How does a protein grip a surface crowded with carboxylates? At this site on a bacterial cysteine methyltransferase, acidic side chains mingle with arginines and a few nonpolar residues, and a binder must make up for the water it strips from each charged group it covers. Our binder is a nanobody.

Target: MIARELILETVMRIPEGRVATYGQVARAAGLPGRARLVGKSLRGLGAESIVPWQRVLGAGGRISIPDAQTARLQRDLLQDEGVRFSGKRVLLAGQLWDEGLDD

Starting nanobody: QVQLVESGGRLVQTGGSLRLSCAASGDTSNVRMLGWFRQAPGKEREFVAAIHGSSDSAYYADSVAGRFTISRDNAKNTVALQMNSLKPEDTAIYYCAARTIVGGELTWSYWGQGTQVTVSS

Backbone model:
Amino acid sequence: MIARELILETVMRIPEGRVATYGQVARAAGLPGRARLVGKSLRGLGAESIVPWQRVLGAGGRISIPDAQTARLQRDLLQDEGVRFSGKRVLLAGQLWDEGLDD
Amino acid sequence: QVQLVESGGRLVQTGGSLRLSCAASGDTSNVRMLGWFRQAPGKEREFVAAIHGSSDSAYYADSVAGRFTISRDNAKNTVALQMNSLKPEDTAIYYCAARTIVGGELTWSYWGQGTQVTVSS
Repeated sequence: MIARELILETVMRIPEGRVATYGQVARAAGLPGRARLVGKSLRGLGAESIVPWQRVLGAGGRISIPDAQTARLQRDLLQDEGVRFSGKRVLLAGQLWDEGLDD
Repeated sequence: QVQLVESGGRLVQTGGSLRLSCAASGDTSNVRMLGWFRQAPGKEREFVAAIHGSSDSAYYADSVAGRFTISRDNAKNTVALQMNSLKPEDTAIYYCAARTIVGGELTWSYWGQGTQVTVSS
């Protein structure tokens, strides 16, 4: 419960038009190595959510949500924000959030 | 400002059908999705369905998938919810809502007054 709150607060900080990987969110939340926990914390959020879960992606810019309706929603919401795609993947170059980066 | 006005709520029998309509007016330039929520007595408001403005993709809560269809008419700035195979559990006030960009966030910022749907046994 406390870790989920940290993750959701971290996701709330990702700006419009920017994206982050699950691992990046985990690092920014103070939970390095906990990318799967980020995914679990965002599970079940959808069109009704105020948390910008759509800004969180798999490695390489992959929309990794298995539910087809939710995956399409993620693409729609990101396109509304002006996020650019190459095929099914988000172009990370130039669009990656600048916190939680691994050096 | 966006104004949303629902219509079409009424009493129907179990197994019946009903179509709700919502008219959107005002400054709709930042509206990205239109949708429906509902609130039954003593329960929290819950998501029902939404339709995306440019892709026309529709999204449904599990409890209504296959029974309800959301659609829109861009020429009339309206969205409709066709409700089939109605159950007593669908009894609620149904609210039209608009998801807009406000301060860089997509939020459900505008809400109609609601329309009552009652499904009798």

All structures and binding outcomes here are computed estimates, and none has been measured. Numbering runs sequentially along each chain and follows no antibody scheme. Substitutions are always in the nanobody, and each variant is compared with the reference, the best design so far.

Q: Arg99 in CDR3 hydrogen-bonds to the backbone of target Ala47, and Gly104 grazes target Glu16. Does tryptophan in place of Arg99, with alanine in place of Gly104, leave binding intact?

A: No, predicted binding is severely impaired, and no reliable complex forms. The lost hydrogen bond or the added bulk could be responsible.

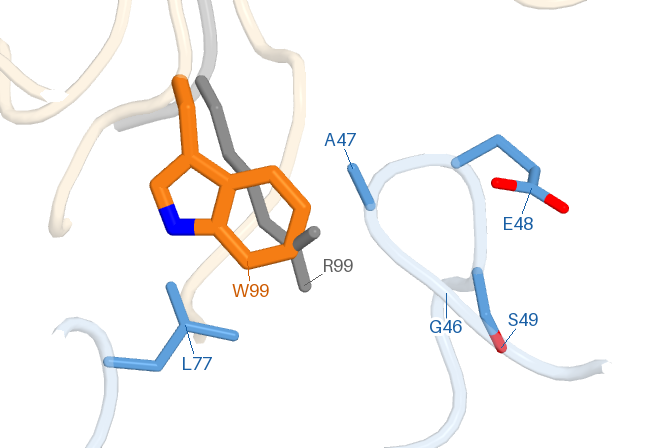
Tryptophan in place of Arg99 near target Ala47 and Glu48, with the old side chain gray, the new one orange and target residues blue. These views use one predicted model apiece and draw its polar contacts as dashes; the description keeps to bonds found in a majority of the models.

Q: Ser55 in CDR2 hydrogen-bonds to target Asp76, and Leu106 in CDR3 brushes target Leu77 and Glu81. If we put tyrosine in place of Ser55 and glutamate in place of Leu106, do we lose affinity?

A: No, predicted affinity is about the same, and the reference stays. Tyr55 lies against target Asp76 and hydrogen-bonds to Gln79, while Glu106 approaches the like charges of target Glu16 and Asp80. Gain and repulsion may cancel.

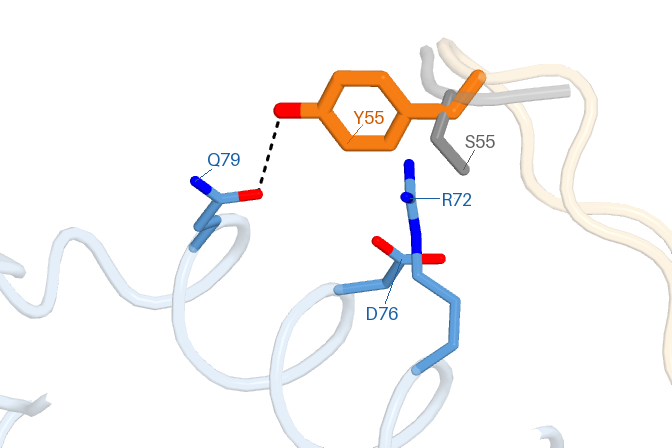
Tyrosine in place of Ser55, beside target Asp76 and Gln79.

Q: In CDR2, Ala58 grazes target Gln69, while Tyr59 rests on target Gln69, Arg72 and Leu73 and hydrogen-bonds to Asp76. Any benefit from isoleucine in place of Ala58 and serine in place of Tyr59?

A: None. The pair is a large predicted liability, leaving no dependable pose. Serine is probably too short to replace the ring's contacts, though isoleucine may contribute.

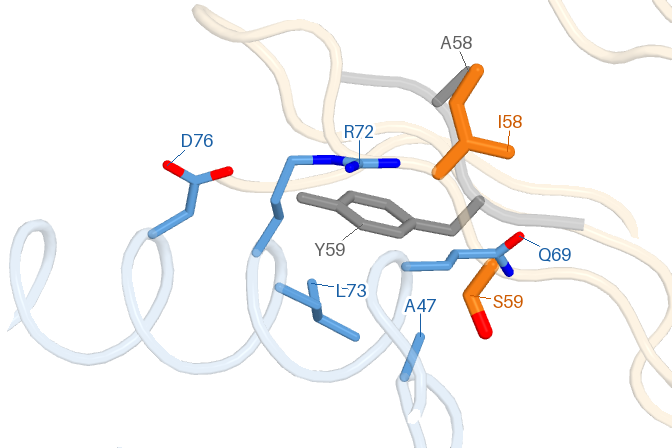
Serine in place of Tyr59 and isoleucine in place of Ala58, near target Gln69, Arg72 and Leu73.

Q: Ser57 in CDR2 lightly contacts target Arg72 and Asp76, and Glu105 in CDR3 forms a salt bridge with target Arg55. Does binding stay intact with tyrosine in place of Ser57 and glutamine in place of Glu105?

A: No, modelled binding weakens. Tyr57 leans on target Arg72, and Gln105 hydrogen-bonds to target Arg55. Losing the charge pairing may cost more than the ring adds.

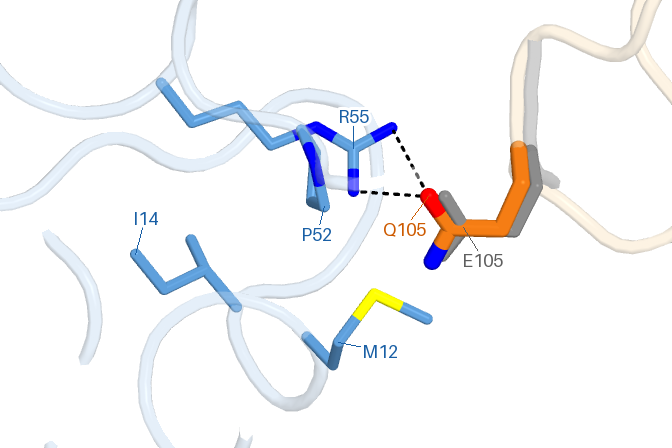
Glutamine in place of Glu105, near target Met12, Pro52 and Arg55.

Q: Return to Arg99, bonded to target Ala47, and Gly104, just reaching target Glu16. Do we lose affinity with glutamine in place of Arg99 and tryptophan in place of Gly104?

A: Yes, computed affinity falls sharply, and the nanobody cannot be placed with confidence. Glutamine may not reach the target backbone, and tryptophan may crowd the loop.

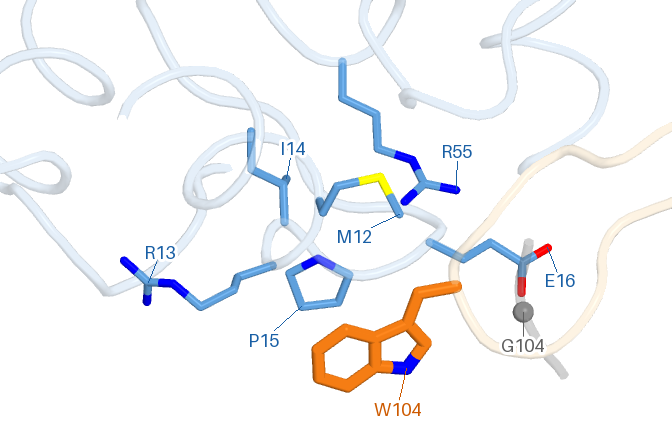
Tryptophan in place of Gly104, laid onto the reference pose near target Glu16 and Arg55.

Q: Arg32 in CDR1 lies against target Asp80, and Tyr59 spans the target helix from Gln69 to Asp76. Any benefit from methionine in place of Arg32 and threonine in place of Tyr59?

A: None. Predicted binding is far worse, with no trustworthy complex. Removing both a positive charge beside an acid and a well-packed ring is plausibly too much.

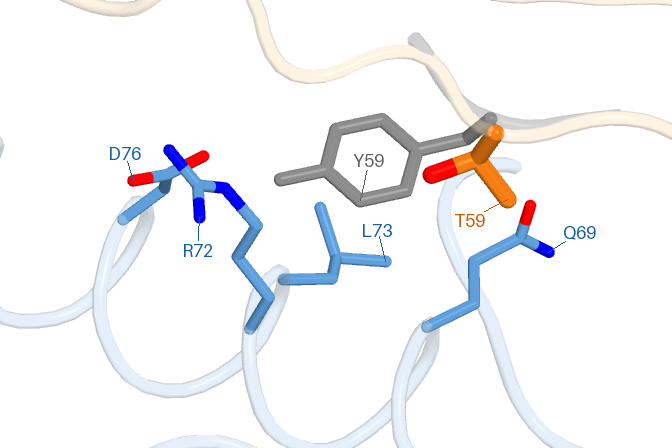
Threonine in place of Tyr59, laid onto the reference pose near target Gln69, Leu73 and Asp76.

Q: Ser54 in CDR2 has no steady partner, and Gly104 skims target Glu16. Does arginine in place of Ser54, with aspartate in place of Gly104, leave binding intact?

A: Yes, it is predicted to be essentially untouched, so the reference stays. The new arginine forms a salt bridge with target Asp80 and hydrogen-bonds to Gln79 and the Asp76 backbone, while Asp104 still only skims target Glu16. The contacts don't explain the lack of gain.

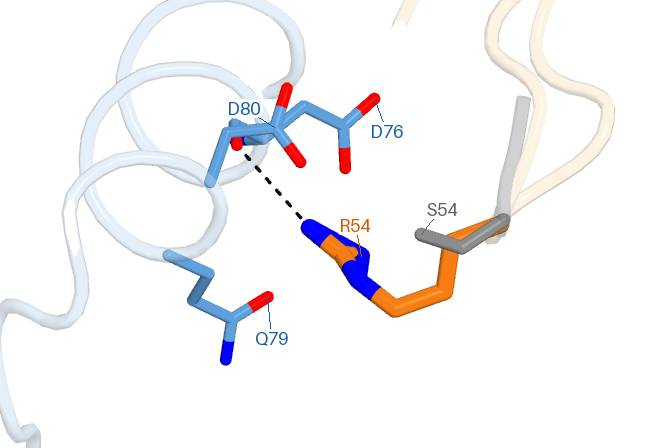
Arginine in place of Ser54, near target Asp76, Gln79 and Asp80.

Q: Arg99 holds the backbone of target Ala47, whereas nearby Ile101 has no lasting contact. If we put leucine in place of Arg99 and aspartate in place of Ile101, do we lose affinity?

A: Yes, expected affinity drops steeply, and no convincing pose emerges. Leucine's side chain cannot hydrogen-bond, and this acidic surface may repel aspartate, but their effects cannot be separated.

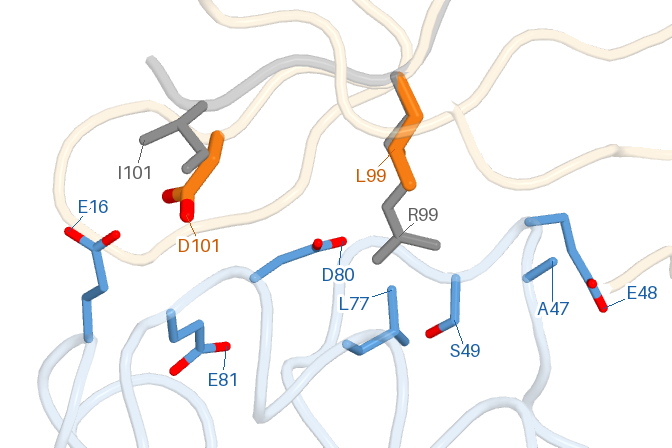
Leucine in place of Arg99 and aspartate in place of Ile101, laid onto the reference pose near target Glu16, Ala47 and Glu81.

Q: Tyr59 covers target Gln69, Arg72 and Leu73 and bonds to Asp76, while Ile101 is unengaged. Any benefit from threonine in place of Tyr59 and valine in place of Ile101?

A: None, it's a predicted liability. Thr59 keeps only target Leu73, and Val101 finds no partner, so the missing ring is the likely cause. The heavier loss when Thr59 accompanies Met32 suggests that binder Arg32 matters too.

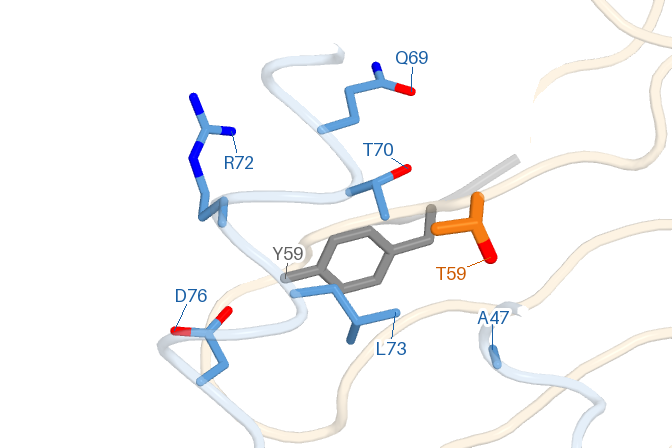
Threonine in place of Tyr59, near target Gln69, Arg72, Leu73 and Asp76.

Q: Ser55 hydrogen-bonds to target Asp76, and Gly104 borders target Glu16. Is binding left intact by aspartate in place of Ser55 and lysine in place of Gly104?

A: No, modelled binding is badly impaired, with no reliable pose. Aspartate probably turns a hydrogen bond into repulsion between carboxylates, and lysine's share is unknown.

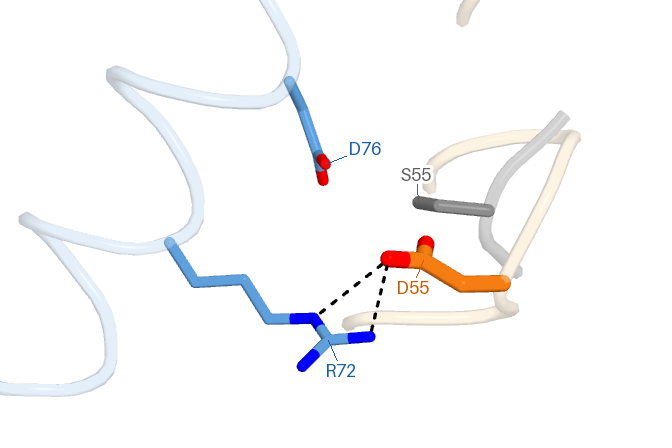
Aspartate in place of Ser55, beside target Arg72 and Asp76.

Q: Ser57 only grazes target Arg72 and Asp76, and Ile101 holds nothing steadily. Do we lose affinity with asparagine in place of Ser57 and leucine in place of Ile101?

A: No, we gain predicted affinity, and this variant becomes the reference. Asn57 hydrogen-bonds to target Asp76, and Leu101 brushes target Glu16. Binder Tyr59 adds a bond to the backbone of target Leu73, while binder Arg99 loses its bond to target Ala47. The amide's longer reach plausibly helps, though neither substitution is tested alone.

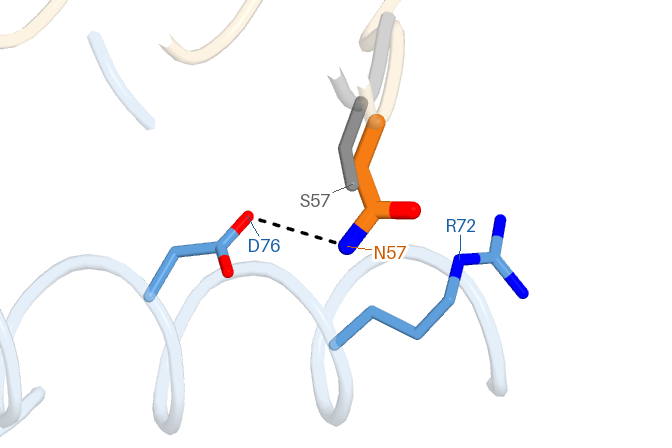
Asparagine in place of Ser57, beside target Arg72 and Asp76.

Q: Ser55 still bonds to target Asp76, and Glu105 pairs with target Arg55. Any benefit from arginine in place of Ser55 and lysine in place of Glu105?

A: None, it's a major predicted liability. The new arginine makes salt bridges with target Asp76 and Asp80, but Lys105 has no steady contact. Repulsion from target Arg55 may outweigh those new bridges.

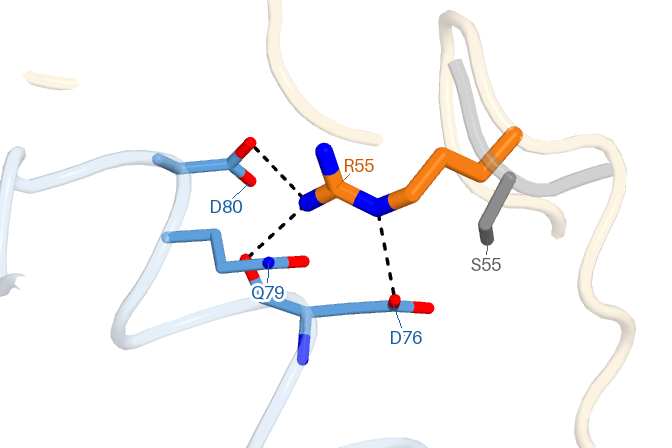
Arginine in place of Ser55, near target Asp76, Gln79 and Asp80.

Q: Met33 in CDR1 sits against target Leu73, and Ser55 bonds to target Asp76. Does glutamate in place of Met33, with alanine in place of Ser55, leave binding intact?

A: No, computed binding is greatly impaired, and the complex becomes uncertain. Pressing a charge against leucine is probably costly, and alanine lacks serine's hydroxyl.

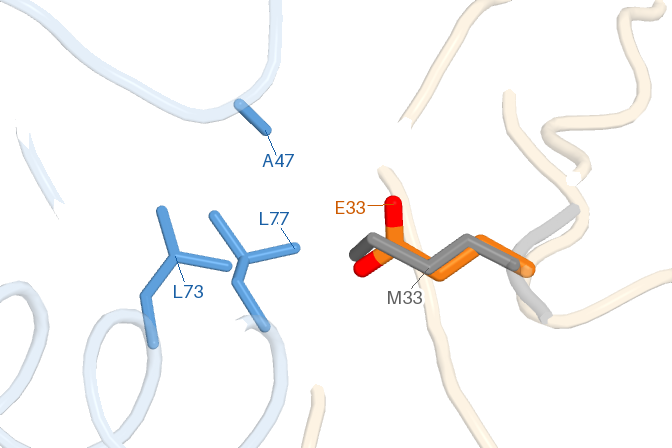
Glutamate in place of Met33, laid onto the reference pose near target Ala47, Leu73 and Leu77.

Q: In CDR3, Leu106 now rests on target Asp80, and Ser109 has no steady contact. If we put phenylalanine in place of Leu106 and alanine in place of Ser109, do we lose affinity?

A: No, predicted affinity rises greatly, and both substitutions enter the reference. Phe106 keeps the contact with target Asp80, and its backbone hydrogen-bonds to target Glu16. The ring may seat the loop better, although Ala109, still without a partner, could help indirectly.

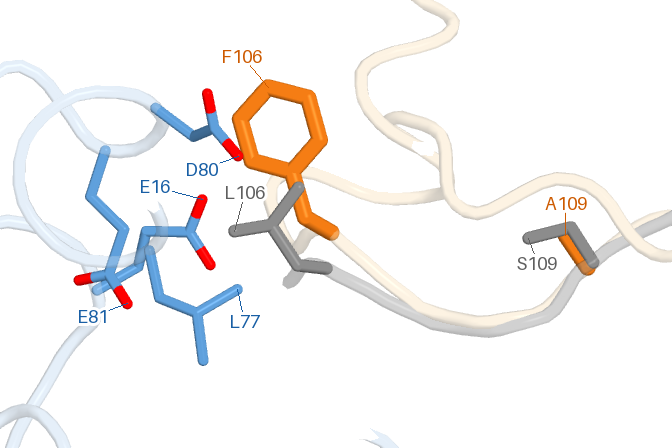
Phenylalanine in place of Leu106 and alanine in place of Ser109, with target Glu16, Leu77 and Asp80.

Q: Met33 contacts target Leu73, and Glu105 now lies near the like charge of target Glu16. Any benefit from leucine in place of both Met33 and Glu105?

A: None, predicted binding is worse. Leu105 settles against target Met12 and Ile50, but Leu33 leaves target Leu73 and merely brushes Ala47 and Leu77. Binder Phe106 also loses its backbone bond. Branched leucine may be unable to reach where flexible methionine does.

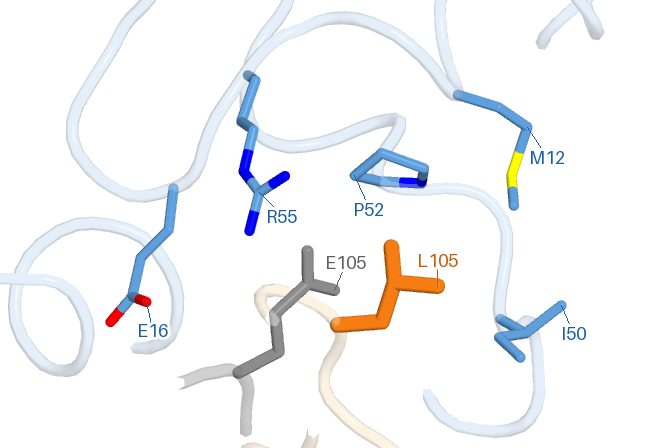
Leucine in place of Glu105, near target Met12, Glu16 and Ile50.

Q: Arg99 now only skims target Ala47, Gln54 and Leu77, while Phe106 engages target Glu16 and Asp80. Does binding stay intact with leucine in place of Arg99 and tyrosine in place of Phe106?

A: No, modelled binding is impaired. Leu99 grazes target Leu77, and Tyr106 lies against target Gln54, Leu77 and Glu81, bonding to the Leu77 backbone. These contacts offer no clear reason for the loss.

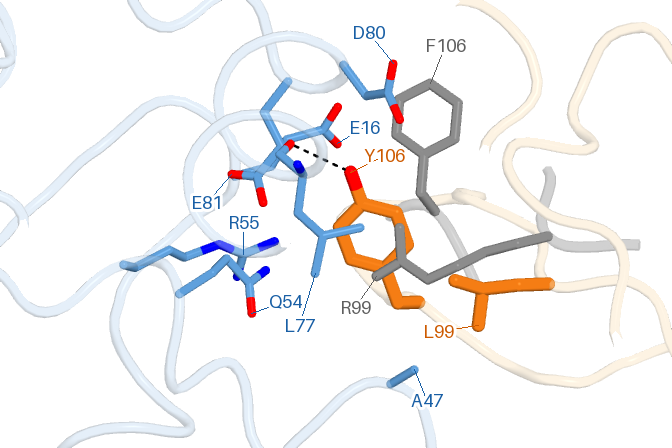
Tyrosine in place of Phe106 and leucine in place of Arg99, near target Gln54, Leu77 and Glu81.

Q: Tyr59 lies along the target helix, bonding to Asp76 and the backbones of Arg72 and Leu73, and Phe106 meets target Glu16 and Asp80. Do we lose affinity with methionine in place of Tyr59 and glutamate in place of Phe106?

A: Yes, predicted affinity falls a long way, and the nanobody shifts. Met59 touches target Gln69, Thr70 and Leu73 without tyrosine's hydrogen bonds. Glu106 finds no steady partner, perhaps repelled by the surrounding acids.

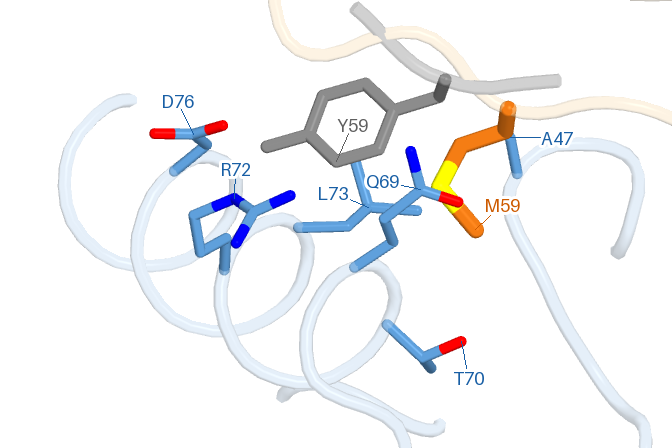
Methionine in place of Tyr59, near target Gln69, Thr70 and Leu73.

Q: Arg99 is loosely in touch with target Ala47, Gln54 and Leu77, and Glu105 sits near target Glu16. Any benefit from leucine in place of both Arg99 and Glu105?

A: Yes, a predicted benefit, and this becomes the reference. Leu105 covers target Met12, Ile50 and Pro52, while Leu99 just reaches target Leu77. The backbone of binder Gly104 gains a bond to target Arg55, although binder Phe106 loses its bond to target Glu16. Trading repulsion for nonpolar packing probably helps, yet each leucine also appears in a losing variant, so the accompanying substitution matters.

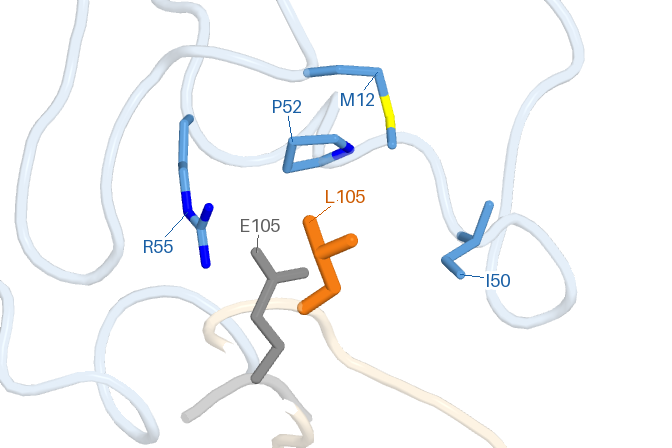
Leucine in place of Glu105 near target Met12, Ile50 and Pro52, with the old binder laid onto the new pose.

Q: Gly53 in CDR2 has no steady contact, and Phe106 nestles among target Gln54, Leu77, Asp80 and Glu81. Does serine in place of Gly53, with tyrosine in place of Phe106, leave binding intact?

A: Yes, predicted binding is essentially unchanged, and the reference stays. Ser53 remains unengaged. Tyr106 bonds to the backbone of target Leu77 but gives up Asp80, possibly an even exchange.

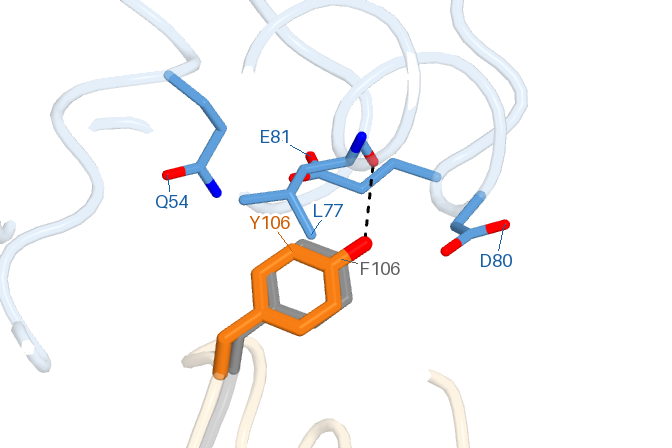
Tyrosine in place of Phe106, among target Gln54, Leu77, Asp80 and Glu81.

The best design carries Asn57, Leu99, Leu101, Leu105, Phe106 and Ala109. It is predicted to bind far better than the starting nanobody, with a confidently modelled interface.

Final nanobody: QVQLVESGGRLVQTGGSLRLSCAASGDTSNVRMLGWFRQAPGKEREFVAAIHGSSDNAYYADSVAGRFTISRDNAKNTVALQMNSLKPEDTAIYYCAALTLVGGLFTWAYWGQGTQVTVSS

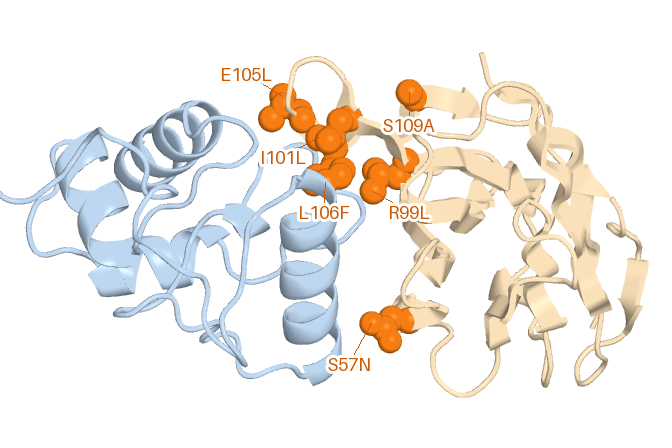
The final complex, with the target pale blue, the binder pale orange and side chains that differ from the start as orange spheres.

What does this target want? The predictions favor neutral hydrogen-bond donors around target Asp76, supplied by binder Ser55, Asn57 and Tyr59, whose ring also covers the helix. They favor keeping binder Met33 against target Leu73 and binder Arg32 beside target Asp80. Binder His52 also holds that acid, and binder Phe37, Phe47 and Trp108 meet the target loop at Ala47 and Glu48, though these four are never varied.

In CDR3, the predictions favor an aromatic ring at 106 against target Gln54, Leu77 and Glu81, and leucine at 105, accompanied by Leu99, over target Met12, Ile50 and Pro52. They disfavor variants that remove the ring at binder position 59, put acids at 33, 55 or 101, or put lysine at 105. Added salt bridges do not guarantee a gain. Because substitutions come in pairs throughout, each preference at a single position remains an inference.